Scientist: What makes this site awkward is its mixture. Small, nearly featureless residues sit beside greasy ones, with acidic and basic groups close by, so a binder can't rely on grease or charge alone. The protein is a phage repressor protein from Microbacteriaceae, possibly just one domain of it.
Target sequence: MTTYQPRLADTLSRMETRSARFNAAVGKQLRAEIAAGGSNITDMARMIGIARSALDNYVTGKRAIPIPIAYKVCESLGIDPHVVVARAEERFATETRHTAAR
The binder is a nanobody, numbered straight along its chain.
Starting sequence: QVQLQESGGGLVQAGGSLRLSCTASGRDSNIPAMGWFRQAPGKEREFVATVQMIGRRIDYADSVKGRFTISRDNAKNTVYLQMNSLKPEDTAVYYCAASRTIRLRSLDEANYWGQGTQVTVSS

Predicted structure:
């Protein structure tokens, strides 16, 4: 007789993976918005006062983007953060359907 | 808090040129966009040109494309508007504007305004 009880840490790890994917979707959406606004990573990083490499890591999904940084990018672009979140949710949902359909 | 000071207006004959300047001063020198609007007598204030102060984006109103050139000097927190081939319909008060965002093309996108400088183009 085999009894399996997934550990809380395994469950939390899967939640963190999905939350990390959503955060990456926000970062990637902000990258798209930066380009659409006629800017780029180098100039945006200078505008918001952080290193270019730090912003690049955030908007490529290599590192979780902090909420204050996301807000500063939105502020510089003149875009409501809620609009960016909505577009990021659409990106995340599309990526989830693609993965699930495989 | 940002203050904008324009200069360079005046009277010029049609076909002539003028160069406007606008210097930004105040606590926050990191202004994403600056530009120019104008208001002719009896008309609404309208967009003329904008430049991103960090970056490369420049936009013009269709009515001035090819005749006006906007540029910047970030060391002086200054933008310039070179106005060539001036026409009587360019006669207006020209206002410097600045935005807290990279967007500066409509009146509601301007957060700061200068006092304006008169440009009069005679035929």

Colleague: On the target, Gly37, Gly38, Ser39 and Gly78 are the small ones, Met47, Leu77 and Ile79 the greasy ones, and Asp43, Arg46 and Glu75 carry charge; Ser76 adds polarity. Everything here is computed: a structure prediction model scores each variant's interface, and shifts in that score stand in for changes in binding. The start itself gets no reliable placement, so its contacts are unknown.

Scientist: Start with T101D, in the binder's third loop, CDR3. I can't say what Thr101 touches. How does the swap compare with the running best?

Colleague: It probably underperforms it, so the start remains the running best. Asp101 has no dependable contacts either. One possible reason is charge: another acid may be unwelcome at a site containing Glu75.

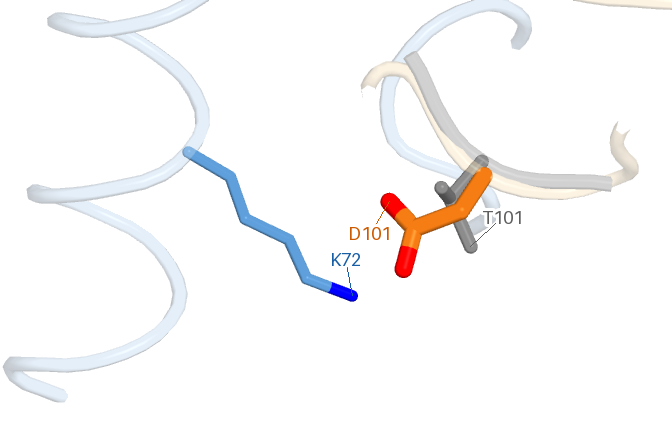
Close-up of T101D, the old binder laid onto the new pose, with the old side chain gray, the new one orange and the target's Lys72 blue. Dashes in these pictures mark polar contacts in a single prediction; some don't hold up in repeat predictions, and the text doesn't count them.

Scientist: Next is I102V, one position along in CDR3. Ile102's contacts are equally unclear. Where does this variant stand in terms of binding the target?

Colleague: Behind the running best, by prediction, so isoleucine stays. Val102 isn't reliably placed. Valine is greasy too, but smaller, which may cost some contact.

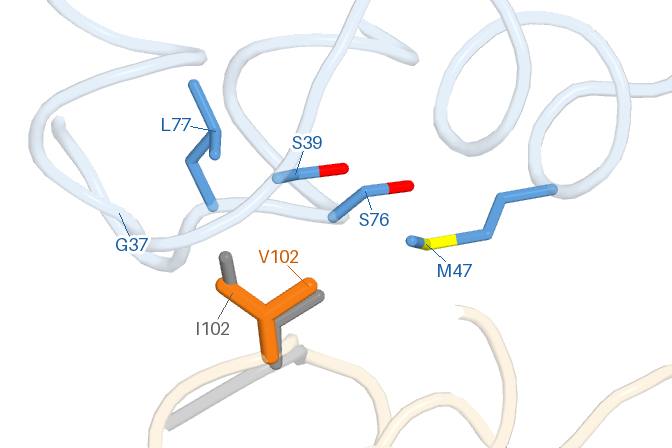
Close-up of I102V with the target's Gly37, Ser39, Met47, Ser76 and Leu77.

Scientist: Take Q52Y/I102P, which pairs a CDR2 swap with one in CDR3. Neither old residue has a known contact. Does the pair affect how the binder binds?

Colleague: It seems to: predicted binding weakens, and neither swap is kept. No trustworthy contacts appear for Tyr52 or Pro102. Proline's rigidity may disturb the loop, but the two swaps came together, so the blame can't be assigned.

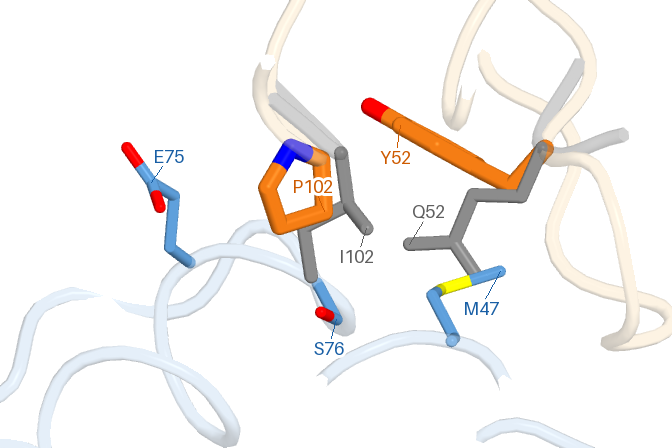
Close-up of Q52Y/I102P, the old binder laid onto the new pose, with the target's Met47, Glu75 and Ser76.

Scientist: I54K puts a positive charge in CDR2. Ile54's contacts are unknown, but the target does have Asp43. Is the interaction likely to be reinforced?

Colleague: No, the prediction is that it's undermined, and Ile54 stays. Lys54 finds no dependable partner. Lysine gives up isoleucine's greasy surface, and any attraction to an acid apparently doesn't make up for it.

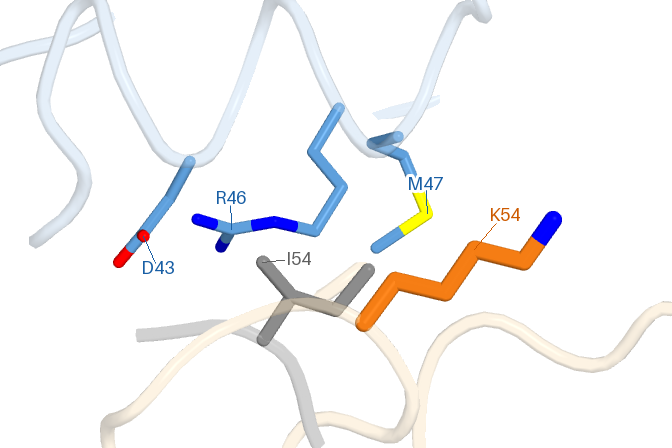
Close-up of I54K with the target's Asp43, Arg46 and Met47.

Scientist: G55R/T101H enlarges one residue in CDR2 and one in CDR3, again with no known contacts beforehand. How does it compare?

Colleague: It probably underperforms the running best, which is still the start. Neither Arg55 nor His101 is confidently placed. Both side chains are bulkier than those they replace, so crowding is possible, from either or both.

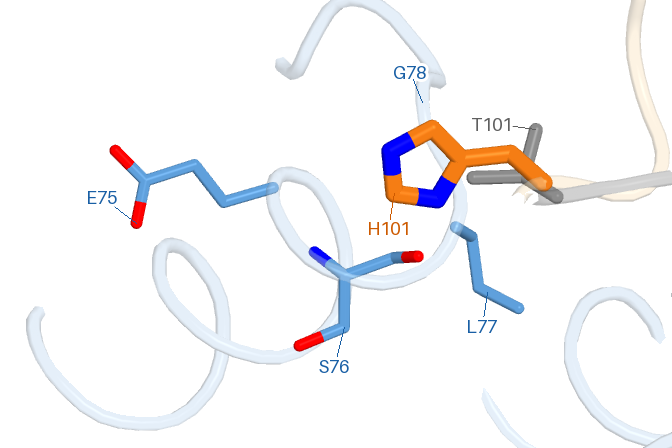
Close-up of T101H, the old binder laid onto the new pose, with the target's Glu75, Ser76, Leu77 and Gly78.

Scientist: S29L/T101S adds grease in CDR1 and trims CDR3. The old contacts of Ser29 and Thr101 are unknown. Where does it stand?

Colleague: Ahead, by prediction, and both swaps carry forward. The binder now has a usable pose: Leu29 lightly touches the target's Met47, while Ser101 brushes Glu75, Ser76, Leu77 and Gly78. Leucine near methionine is a sensible greasy match, and the smaller serine may fit more easily, but the gain belongs to the pair.

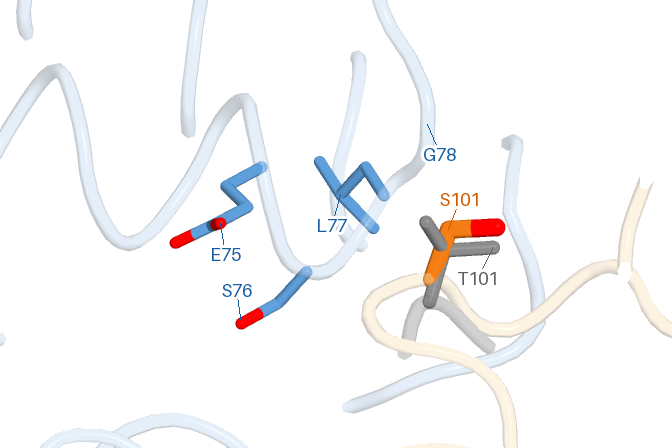
Close-up of T101S with the target's Glu75, Ser76, Leu77 and Gly78.

Scientist: Now there are contacts to reason from. I54P/S101V replaces an isoleucine that packs against Asp43, Met44 and Met47, with its backbone hydrogen-bonded to Ser39, and the lightly touching Ser101. Does it affect binding?

Colleague: It seems to: predicted binding weakens greatly, and the running best is unchanged. The reliable pose disappears, taking both residues' contacts with it. Proline is smaller and stiffer than isoleucine and may cover the greasy patch poorly, though Val101 could share the blame.

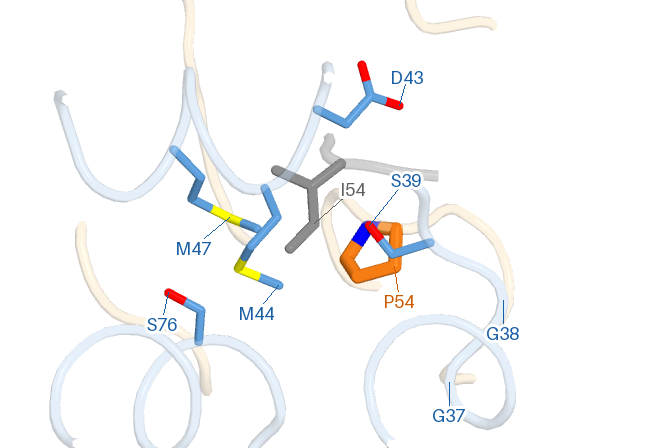
Close-up of I54P with the target's Gly37, Gly38, Ser39, Asp43, Met44, Met47 and Ser76.

Scientist: R100Y/S101L is next. Arg100 forms a salt bridge with Glu75, and Ser101 has those same light touches. Is the interaction likely to be reinforced?

Colleague: No, likely undermined, and by a large margin in the prediction. Both swaps are dropped. Neither new residue has a dependable contact. Tyrosine can't replace arginine's positive charge opposite Glu75, but Leu101 is a second suspect.

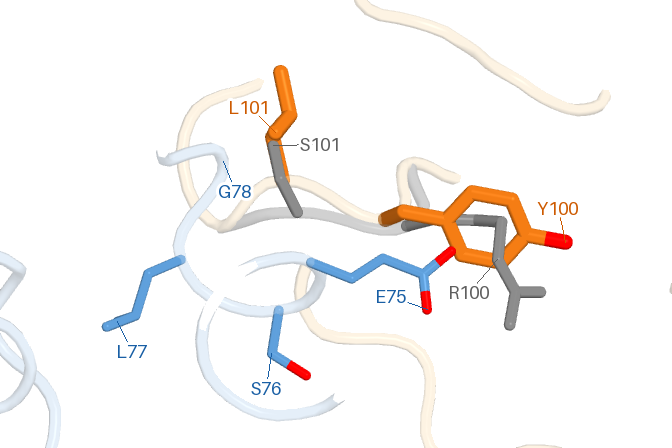
Close-up of R100Y/S101L, the variant laid onto the earlier design's pose, with the target's Glu75, Ser76, Leu77 and Gly78.

Scientist: G55S/S101N looks gentler. Gly55 grazes Gly38, Ser39 and Asp43, and Ser101 still touches its four neighbors lightly. How does this variant compare?

Colleague: It probably underperforms the running best by a long way, so Gly55 and Ser101 stay. The pose becomes unreliable at both positions. Each new side chain is larger, which may matter where the fit is close, but the pair can't be separated.

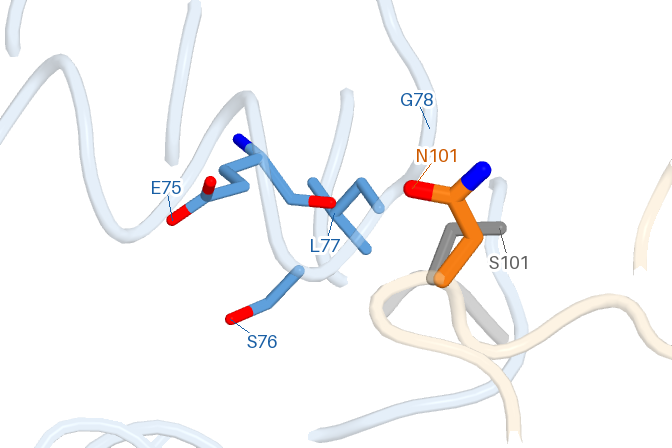
Close-up of S101N with the target's Glu75, Ser76, Leu77 and Gly78.

Scientist: I31L/G55S pairs CDR1 with CDR2. Ile31 only grazes Met47, and Gly55 has the light contacts we just covered. Where does it stand?

Colleague: Far behind the running best, according to the prediction, and neither swap is kept. Leu31 and Ser55 both lack a trustworthy placement. The old contacts were too slight to explain so large a drop.

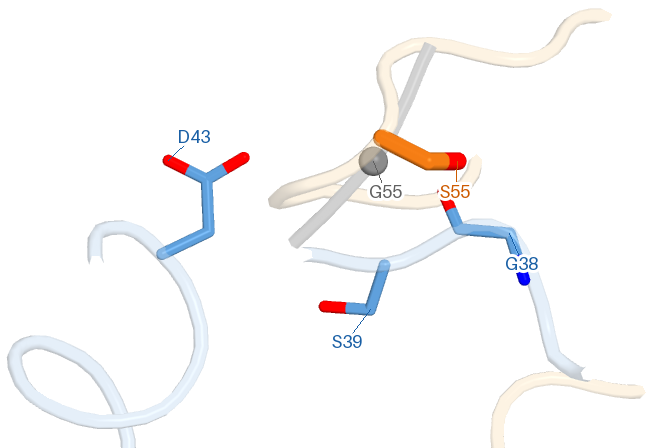
Close-up of G55S, the variant laid onto the earlier design's pose, with the target's Gly38, Ser39 and Asp43.

Scientist: R100F tests the arginine alone, the one holding the salt bridge with Glu75. Does it affect binding?

Colleague: It seems to: predicted binding weakens sharply, and Arg100 stays. Phe100 has no dependable contact. Phenylalanine is large but uncharged, so it can't restore the salt bridge. With only one swap, the loss does belong to this position.

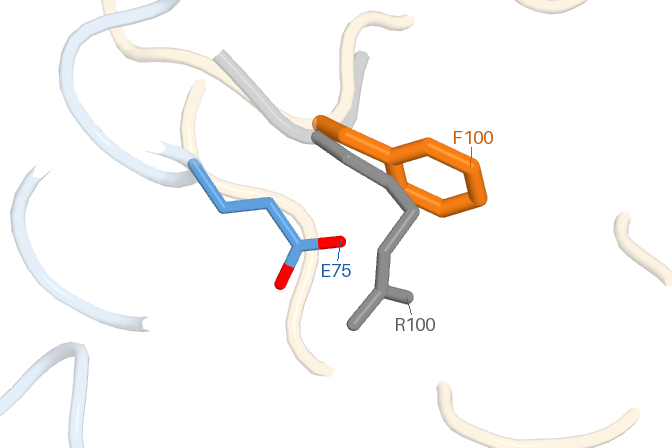
Close-up of R100F with the target's Glu75.

Scientist: I102V again, but on the newer background. Here Ile102 packs against Gly37 and Leu77, and its backbone hydrogen-bonds with the backbone of Ser76. Is the interaction likely to be reinforced?

Colleague: No, likely undermined, this time heavily, so isoleucine stays. Val102 loses its reliable placement. The smaller side chain probably fills the greasy contact less well, in keeping with the same swap's result on the start.

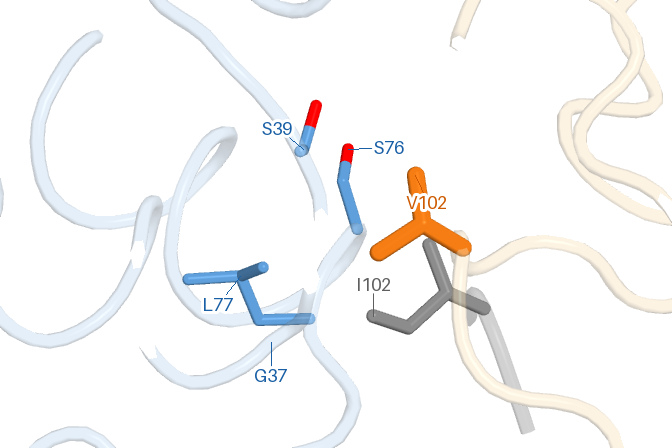
Close-up of I102V on the newer background, with the target's Gly37, Ser39, Ser76 and Leu77.

Scientist: Consider P32N/R56D. Pro32, in CDR1, packs against Met47 and Ser76; Arg56, in CDR2, only grazes Gly38 and Asn40. How does the variant compare?

Colleague: It probably outperforms the running best by a wide margin, and both swaps carry forward. Asn32 still packs on Met47 and now hydrogen-bonds to Ser76, a polar match proline's side chain can't offer. Asp56 has no steady contact.

The pose also shifts. The binder's Asn30 trades packing on Met47 for a hydrogen bond to Glu75. Ile54 gains packing on Arg46 but loses Met44 and its backbone bond to Ser39. Ser101 now packs on Ser76. How much each swap contributes is unresolved.

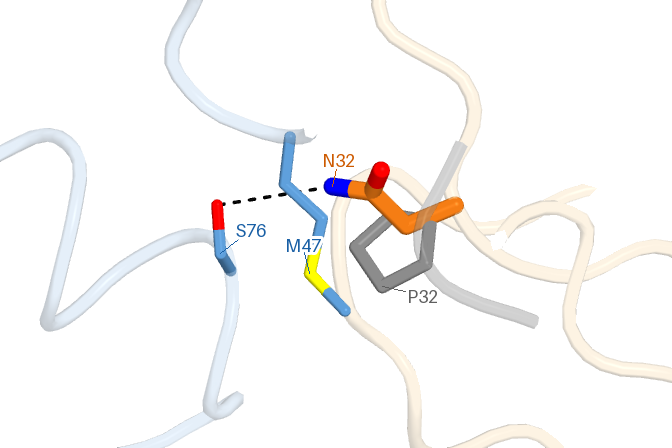
Close-up of P32N with the target's Met47 and Ser76.

Scientist: S101Y/R103F brings two aromatics into CDR3. Ser101 packs on Ser76, and Arg103 on Gly78. Where does it stand?

Colleague: Far behind the running best, by prediction, so neither is kept. Tyr101 and Phe103 have no reliable contacts. Two bulky rings may crowd these small target residues, and Phe103 also gives up a charge; the pair hides which matters more.

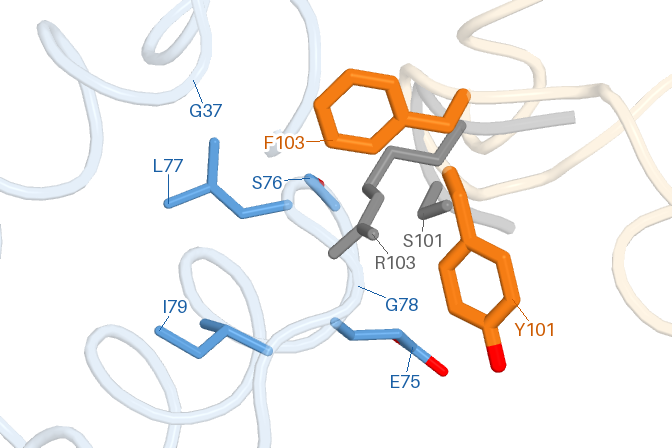
Close-up of S101Y/R103F with the target's Gly37, Glu75, Ser76, Leu77, Gly78 and Ile79.

Scientist: With Glu75 nearby, S101K is tempting. Here it comes as G55S/S101K, replacing a glycine that grazes Asp43 and a serine packed on Ser76. Does the pair affect binding?

Colleague: It seems to: predicted binding weakens markedly, and the running best holds. Neither Ser55 nor Lys101 is dependably placed. Lysine's length may outweigh any benefit from its charge, though Ser55 may contribute to the loss.

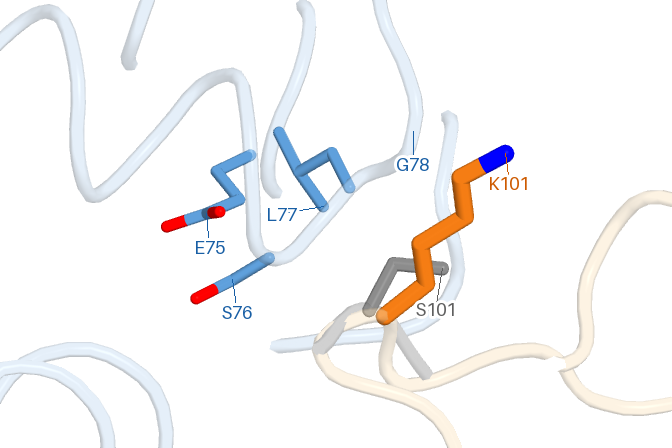
Close-up of S101K with the target's Glu75, Ser76, Leu77 and Gly78.

Scientist: Q52W, in CDR2, replaces a glutamine with no steady contact on the target. Is the interaction likely to be reinforced?

Colleague: Yes, likely reinforced, and the swap is kept. Trp52 packs on Gly38 and Ser39. A broad aromatic surface can plausibly lie against such small residues, and as a lone swap it accounts for the predicted gain.

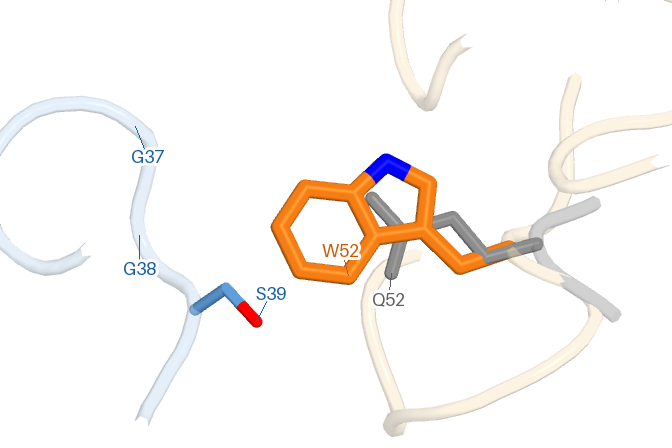
Close-up of Q52W with the target's Gly37, Gly38 and Ser39.

Scientist: So which design comes out on top?

Colleague: The one carrying S29L, P32N, Q52W, R56D and T101S. It's predicted to be far better than the start, with a confidently modelled interface. Whether it really binds is unknown.
Final sequence: QVQLQESGGGLVQAGGSLRLSCTASGRDLNINAMGWFRQAPGKEREFVATVWMIGDRIDYADSVKGRFTISRDNAKNTVYLQMNSLKPEDTAVYYCAASRSIRLRSLDEANYWGQGTQVTVSS

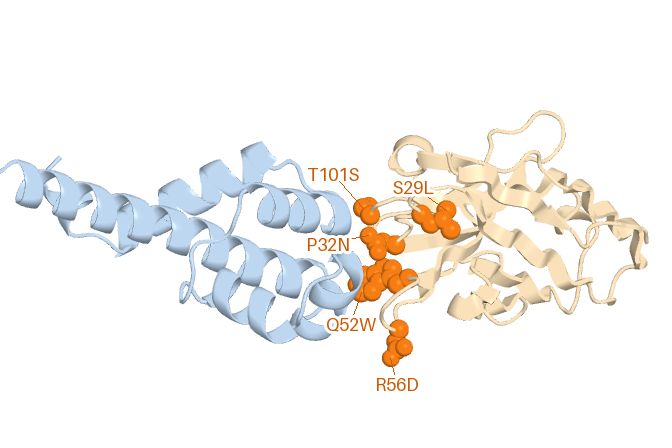
The whole final complex, target pale blue and binder pale orange, with the side chains that differ from the start as orange spheres.

Scientist: What does this target want from a binder, then?

Colleague: The predictions favor a greasy core with polar and charged contacts around it. Ile102 packs on Met47 and Leu77 while its backbone bonds to Ser76; valine fails there twice on its own. Ile54 covers Asp43, Arg46 and Met47, and lysine alone does worse. Position 100 favors arginine, for the salt bridge with Glu75; phenylalanine alone costs a lot.

Scientist: And around those?

Colleague: An aromatic at 52 suits Gly38 and Ser39, with tryptophan the clear case; tyrosine was only tried alongside I102P. In CDR1, Asn30 and Asn32 offer hydrogen bonds to Glu75 and Ser76, though the asparagine at 32 arrived together with R56D. Arg103 bonds to Leu77's backbone and packs on Gly78, so it looks worth keeping, though its only replacement came with another swap.

Scientist: What should be avoided?

Colleague: Bulk at 101, most likely: serine is favored, and every larger replacement tried there fares worse, although only aspartate was tested alone. Be cautious about adding a side chain at Gly55 too. Each attempt falls behind, but always with a second swap, so that lesson stays tentative.